Engineer: The target is the regulatory protein BlaI from Planctomycetota.

Target sequence: MKLGGRQLSVMRVLWEHGEATVAEVQQFLDTDPPLAYSTVATVLSRMERKGLIAHRTKDRQYCYRPVVSKDGAGQSLVGELVDRVFGGSPAELVNHLLASDQIDKDELERIKELVIEHAKRTRRNP

Starting minibinder: SQEERNEYSQGFELLQEAAAEGEDLEEILALHGVSAESYRANREEIARILRTGSREEFIALMRRLLQ

Predicted starting complex, target first:
Amino acid sequence: MKLGGRQLSVMRVLWEHGEATVAEVQQFLDTDPPLAYSTVATVLSRMERKGLIAHRTKDRQYCYRPVVSKDGAGQSLVGELVDRVFGGSPAELVNHLLASDQIDKDELERIKELVIEHAKRTRRNP
Amino acid sequence: SQEERNEYSQGFELLQEAAAEGEDLEEILALHGVSAESYRANREEIARILRTGSREEFIALMRRLLQ
């Protein structure tokens, strides 16, 4: 699943509000310059074609809701990165993140605690 | 107007993306006010502008098609 920056912004609006019409999405995105109604309608139509969202008719208007959950989208995007860049190895993604120097000592300690906790769950719950 | 130019500029970018992905442009152009008849009559010019044309060429095209 491929999710561009504008599409991600729309998904966040829909996850937050549950559902929205074209005009409501246009309003909630609050861009500068503002996106034209036709632009937002096109983005939503294309996202529905990709299976990210679905509509129902409300008061003679399309009202869109997310089909992909926030967690599902995150898992899919991370999985794509692992597959396409890190040769199918989540460990290589983690190594890249750690090697990037974006992580200070406090965050590294938090990561260590998360790894330990998940390792306990994996042994108890194979 | 500036609003019109912004709308058409945004449409140009979206249509270029859709064309590159092999999507049906007739439906997208309908959302931008271009009839199916007008699309079919101008299909090759639209395709050329989206592939190798400029934003200004597209804006001029839209003004002609929507008058």

Analyst: All structures and changes in binding discussed here are computed predictions, not laboratory measurements.

Engineer: What happens with N6→M and A18→G, both in the binder's first helix?

Analyst: Predicted affinity is lower, so the starting design stays. N6 grazes target P33, while M6 grazes P34, and both A18 and G18 only brush target R46. Binder L14 gains a backbone hydrogen bond to R46 but loses its packing against target V43, and binder E21 loses its salt bridge to R46. Glycine may loosen the helix, though the two changes cannot be separated.

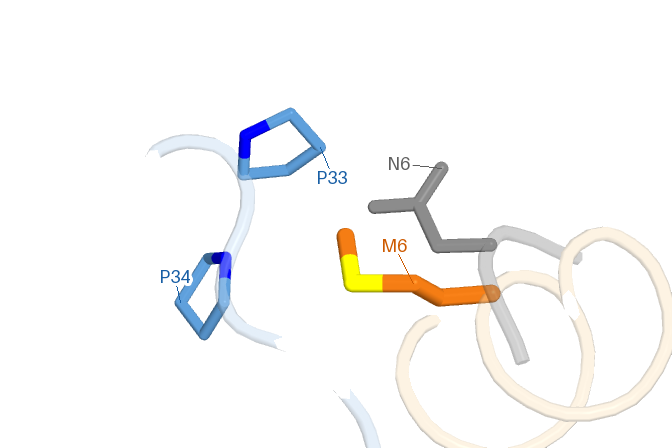
N6→M near target P33 and P34, with the old side chain gray, the new one orange and target residues blue. Here and below, any dashes link polar atoms that lie close in one sampled model; the text goes by what most predictions agree on, which may be fewer bonds.

Engineer: How about L14→V in the first helix, with E23→K in the loop after it?

Analyst: This pair is predicted to destabilize the complex severely and is dropped. L14 lies against target T39, T42 and V43, while E23 forms salt bridges with target R46 and R49. The mutant cannot be placed reliably, so its contacts are unknown. Lysine could repel those arginines, and valine has less reach than leucine, so either may contribute.

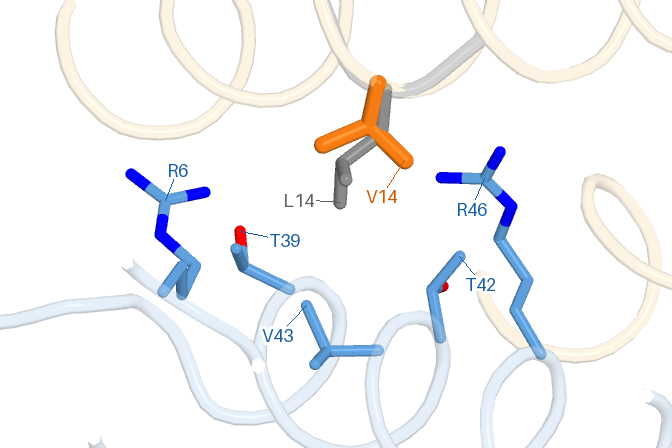
L14→V overlaid on the earlier pose, with target R6, T39, T42, V43 and R46.

Engineer: And E17→Q alone, in the first helix?

Analyst: Predicted affinity is about the same, and E17 stays. Its salt bridge to target R46 becomes a hydrogen bond from glutamine. That suggests a neutral polar side chain is enough here, perhaps because binder E21 and E23 also offer R46 negative charge.

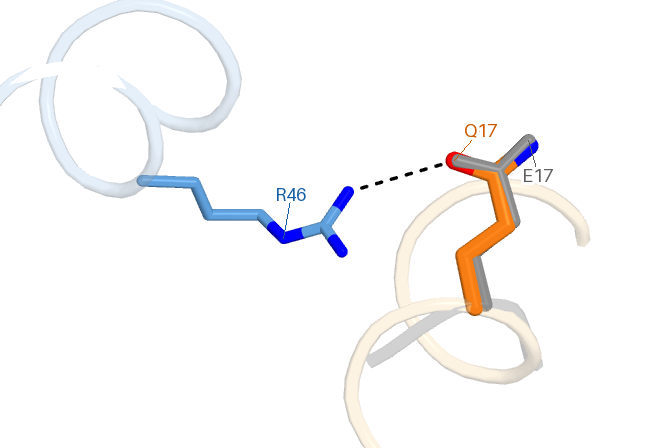
E17→Q beside target R46.

Engineer: What about E23→Y in the loop and H32→N in the second helix?

Analyst: Predicted affinity is far lower, and neither is kept. Tyrosine removes the charge that pairs with target R46 and R49. Asparagine replaces a histidine that rests against target S38 and hydrogen-bonds to S38 and T42. No dependable binding arrangement emerges, and either loss could be responsible.

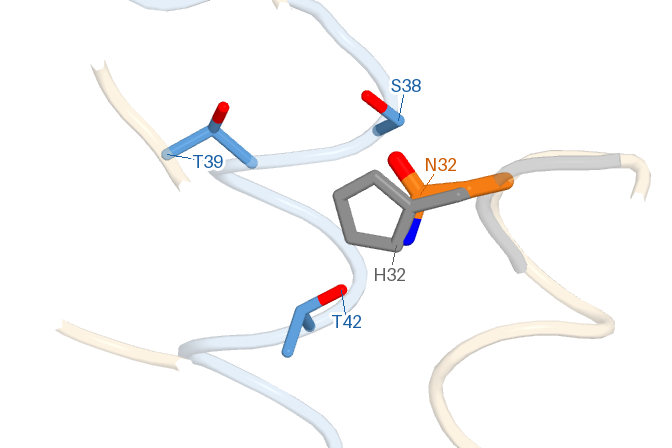
H32→N overlaid on the earlier pose, with target S38, T39 and T42.

Engineer: What does H32→S do by itself?

Analyst: It is predicted to destabilize the complex greatly, so H32 stays. The mutant's position on the target is uncertain, but this time the effect belongs to one change. Serine can form hydrogen bonds, yet it is probably too short to span target S38 and T42 or replace the ring's packing.

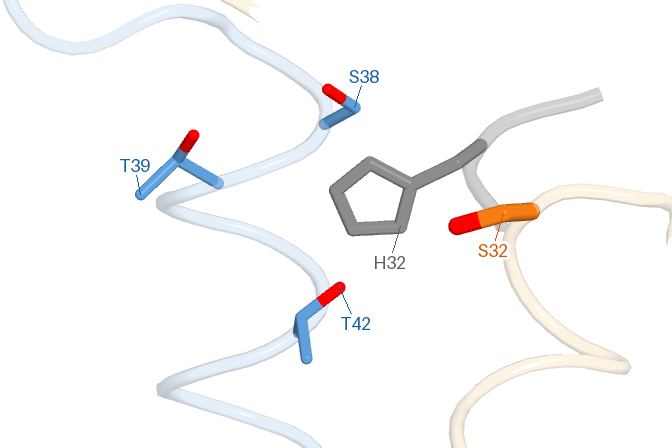
H32→S with target S38, T39 and T42.

Engineer: Suppose the loop takes both E23→L and D24→H.

Analyst: The result is much lower predicted affinity, and the loop stays as it was. E23 pairs with target R46 and R49, whereas D24 only skims R49. The new contacts cannot be trusted. Removing acids beside these arginines plausibly costs electrostatic attraction, although neither change is isolated.

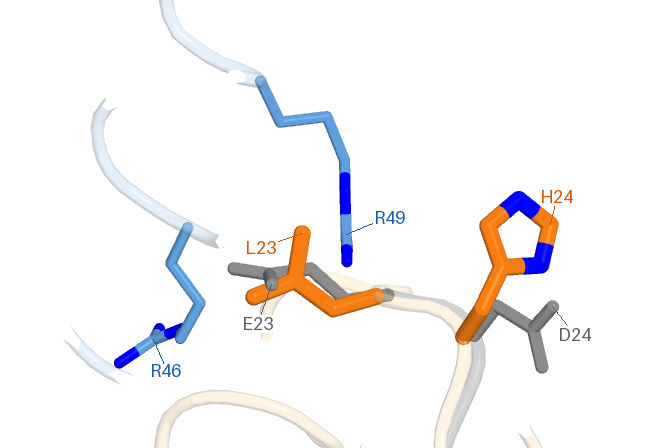
E23→L and D24→H overlaid on the earlier pose, with target R46 and R49.

Engineer: How do E7→P and Q10→M fare in the first helix?

Analyst: Together they are predicted to destabilize the complex sharply, and both are discarded. E7 sits against target A36 and hydrogen-bonds to S38. Q10 hydrogen-bonds to T39 and the backbone of P34 and A36 on the target, while nestling against L35 and T39. The mutant has no clear placement. Methionine cannot reproduce that network and proline can distort a helix, so both are suspects.

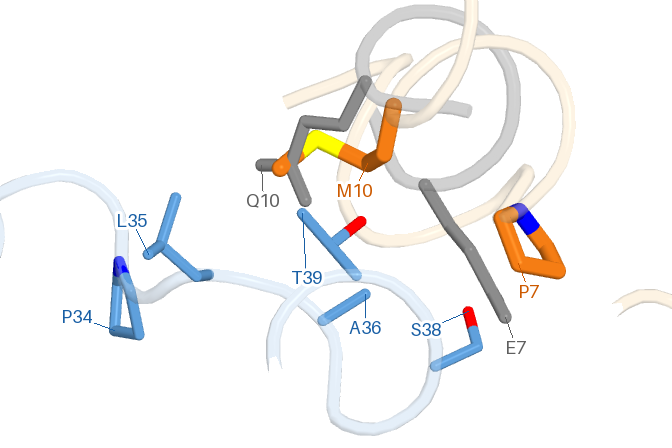
Q10→M and E7→P with target P34, L35, A36, S38 and T39.

Engineer: What about E7→D with I28→T, one in each of the first two helices?

Analyst: Predicted affinity is far lower, leaving the starting design in place. How this mutant sits is unresolved. Aspartate may fall short of target S38, which E7 reaches, and threonine offers less nonpolar surface where I28 meets target T42 and R46. Their shares of the loss are unknown.

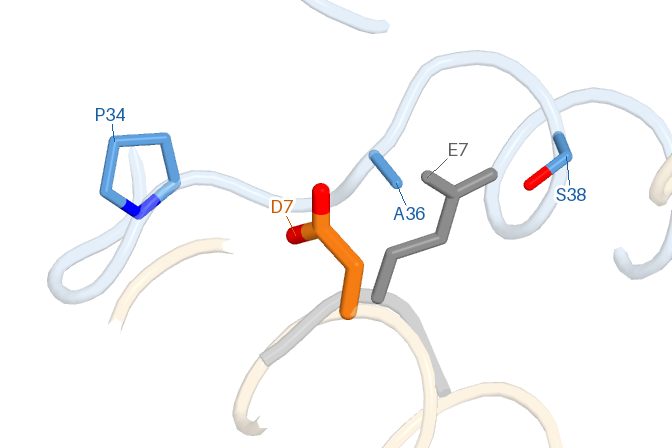
E7→D with target P34, A36 and S38.

Engineer: And L14→E, in the first helix?

Analyst: Predicted affinity is higher, making this the best design so far. Leucine touches target T39, T42 and V43. Glutamate keeps the packing against T42 and V43 and adds salt bridges to target R6 and R46. Binder E13 also gains a salt bridge to R6, and binder A18 settles against R46. The site seems to suit a side chain whose carbon stem covers the surface while its charged tip reaches the arginines.

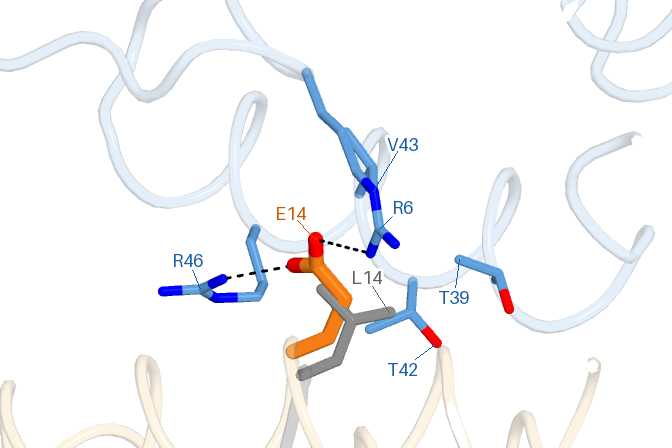
L14→E with target R6, T39, T42, V43 and R46.

Engineer: With E14 carried forward, what does E21→L do near the end of that helix?

Analyst: It is predicted to destabilize the complex strongly, so E21 stays. Salt bridges to target R46 and K50 give way to leucine contact with target K2. Binder E17 now meets target G4 and G5, while binder E7 loses its hydrogen bond to S38 and E14 its salt bridge to R6. The binder appears to shift, suggesting that E21 helps hold its orientation.

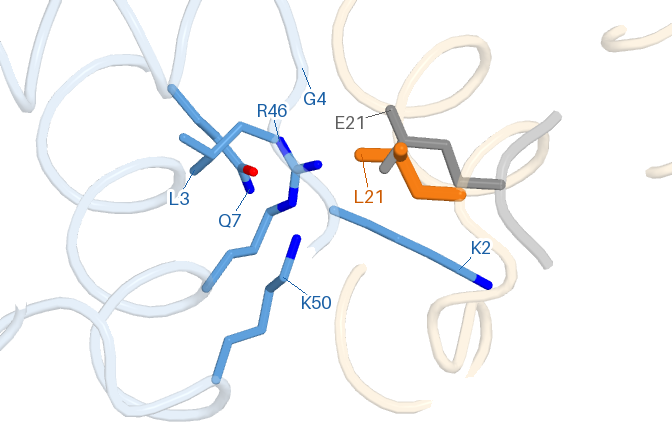
E21→L with the old binder overlaid on the new pose, showing target K2, G4, R46 and K50.

Engineer: What follows from E14→D?

Analyst: Predicted affinity is much lower, and E14 is retained. Glutamate links target R6 and R46 while touching T42 and V43, but the aspartate mutant finds no convincing fit. The charge is unchanged and the side chain is one carbon shorter, so reach probably matters, though aspartate's weaker preference for helices may too.

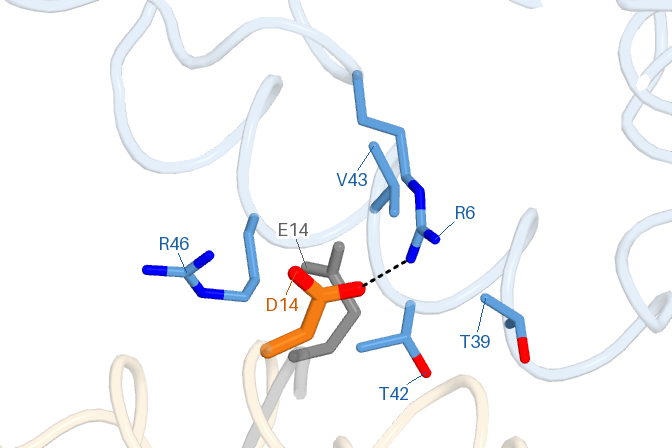
E14→D with target R6, T39, T42, V43 and R46.

Engineer: How about N6→D, early in the first helix?

Analyst: Predicted affinity is essentially unchanged, so N6 remains. Asparagine rests against target P33 in this design, and aspartate only grazes it. That contact appears to contribute little.

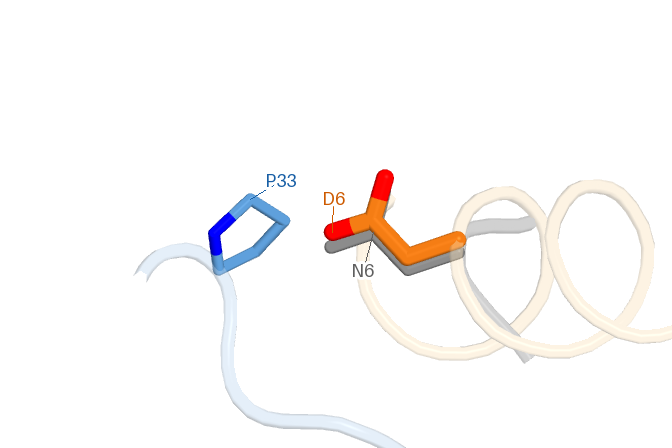
N6→D beside target P33.

Engineer: And I28→K in the second helix?

Analyst: This change is predicted to destabilize the complex severely and is not kept. Isoleucine lies against target T42 and R46, while the lysine mutant cannot be positioned with confidence. A likely reason is that a flexible, positive side chain replaces compact nonpolar packing right beside an arginine.

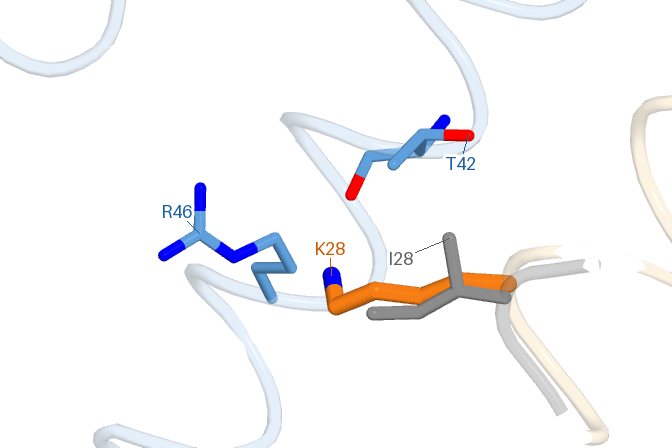
I28→K overlaid on the earlier pose, with target T42 and R46.

Engineer: What happens when E14→R is combined with E23→D?

Analyst: Predicted affinity is far lower than for the best design so far, which stands. E14 pairs with target R6 and R46, and E23 with R46, but the mutant's contacts are unresolved. Arginine would put positive charge between positive residues, and aspartate would shorten the loop's reach. Either could account for the loss.

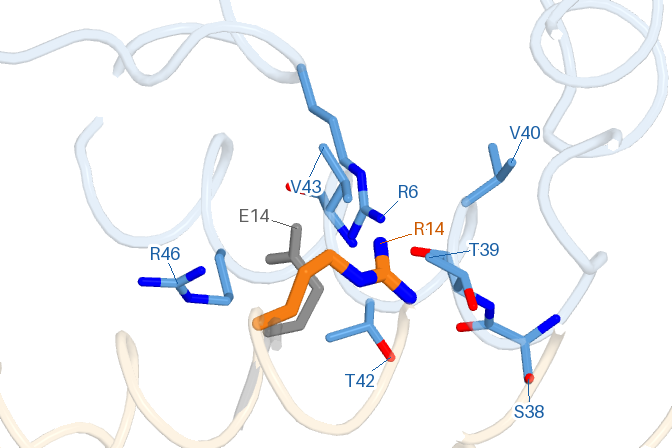
E14→R overlaid on the earlier pose, with target R6, T39, T42, V43 and R46.

Engineer: What about E13→Y in the first helix and L31→V in the second?

Analyst: They are predicted to destabilize the complex greatly, and neither goes forward. Tyrosine leans against target R6 where E13 makes a salt bridge. L31 fits against target A41 and T42, whereas valine only brushes S38 and T42. Charge pairing and packing both diminish, so the loss cannot be assigned to one.

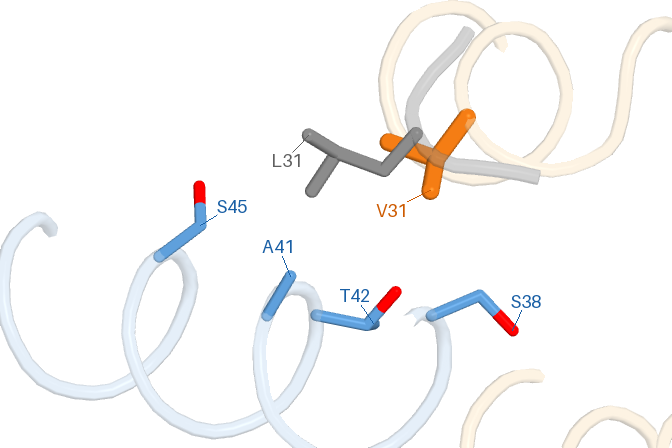
L31→V with target S38, A41, T42 and S45.

Engineer: And G11→M in the first helix with E27→S in the second?

Analyst: This pair is predicted to stabilize the complex, and both join E14 in the best design so far. G11 grazes target T39, while methionine has no consistent target contact. At binder position 27, a salt bridge to target R49 becomes a hydrogen bond. Binder E17 gains packing against R46, but E23 loses its own, I28 loses contact with target T42, and H32 loses its hydrogen bond to target S38. These contacts do not explain the gain. Replacing glycine might steady the helix, but no mutant isolates that.

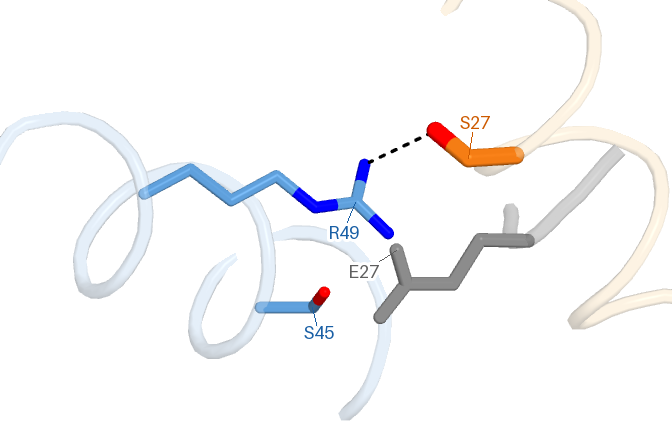
E27→S with target S45 and R49.

Engineer: What does N6→D do on this new background?

Analyst: Predicted affinity holds about level, and N6 stays. Both side chains make only glancing contact with target P33, which again suggests a peripheral position.

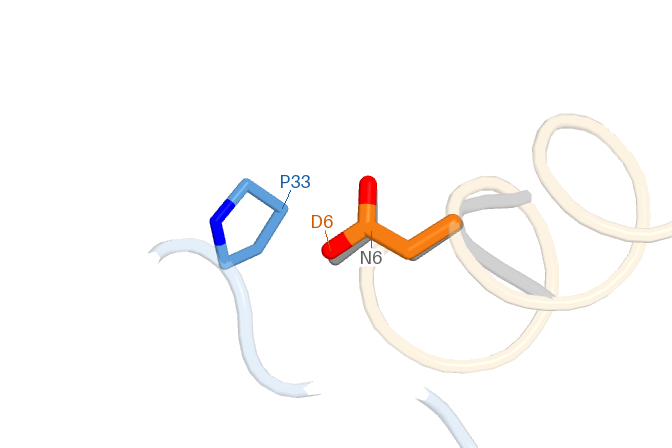
N6→D next to target P33.

Engineer: How does E14→W fare?

Analyst: Predicted affinity is far lower, so E14 remains. Glutamate pairs with target R6 and R46 and touches V43, while the tryptophan mutant has no reliable placement. Uncharged leucine is accommodated here in the starting design, so the ring's bulk probably adds to the cost of losing the charge.

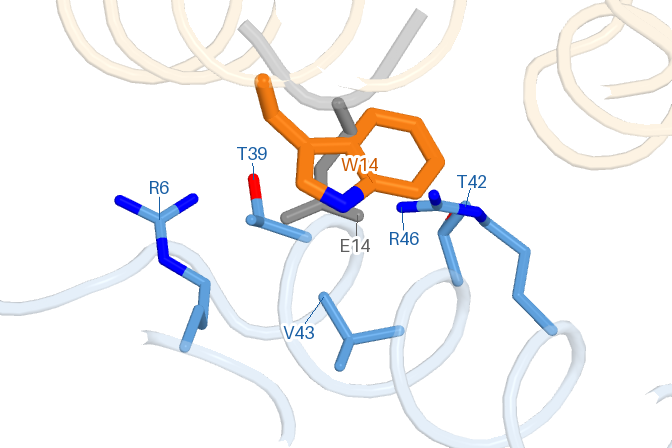
E14→W with target R6, T39, T42, V43 and R46.

Engineer: Which design is best overall?

Analyst: The one carrying L14→E, G11→M and E27→S. Its predicted affinity is far higher than the starting design's, and its interface is modelled with confidence.

Final sequence: SQEERNEYSQMFEELQEAAAEGEDLESILALHGVSAESYRANREEIARILRTGSREEFIALMRRLLQ

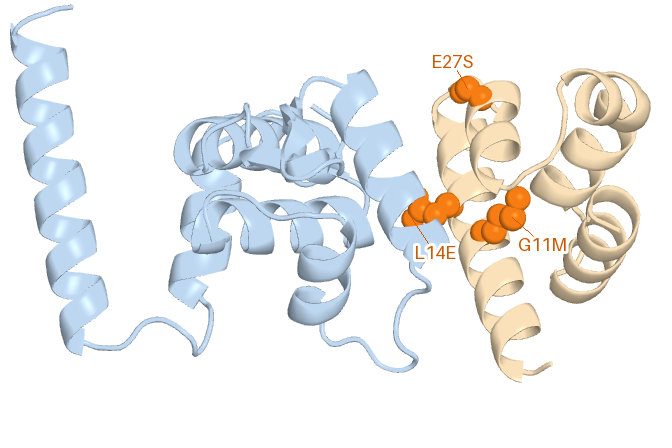
The whole final complex, with the target pale blue, the binder pale orange and side chains that differ from the start as orange spheres.

Engineer: What does this target want from a binder?

Analyst: The predictions favor acidic side chains long enough to reach its basic patch. Binder E14 links target R6 and R46, and binder E21 links R46 and K50, with single changes supporting both. E13 and E23 add charge pairing, though they are changed only alongside other residues. Not every salt bridge seems necessary: glutamine serves at binder position 17, and serine at 27 does when accompanied by M11.

Beside that patch, the predictions favor nonpolar I28 against target R46, and H32 reaching target S38 and T42. Binder E7 and Q10 supply hydrogen bonds along the target stretch from P34 to T39. Keeping them and L31 looks sensible, although that evidence comes from paired changes. Binder position 6 accepts either asparagine or aspartate.

They disfavor positive charge facing the target's arginines, aspartate or tryptophan at binder position 14, leucine at 21 and a side chain as small as serine at 32.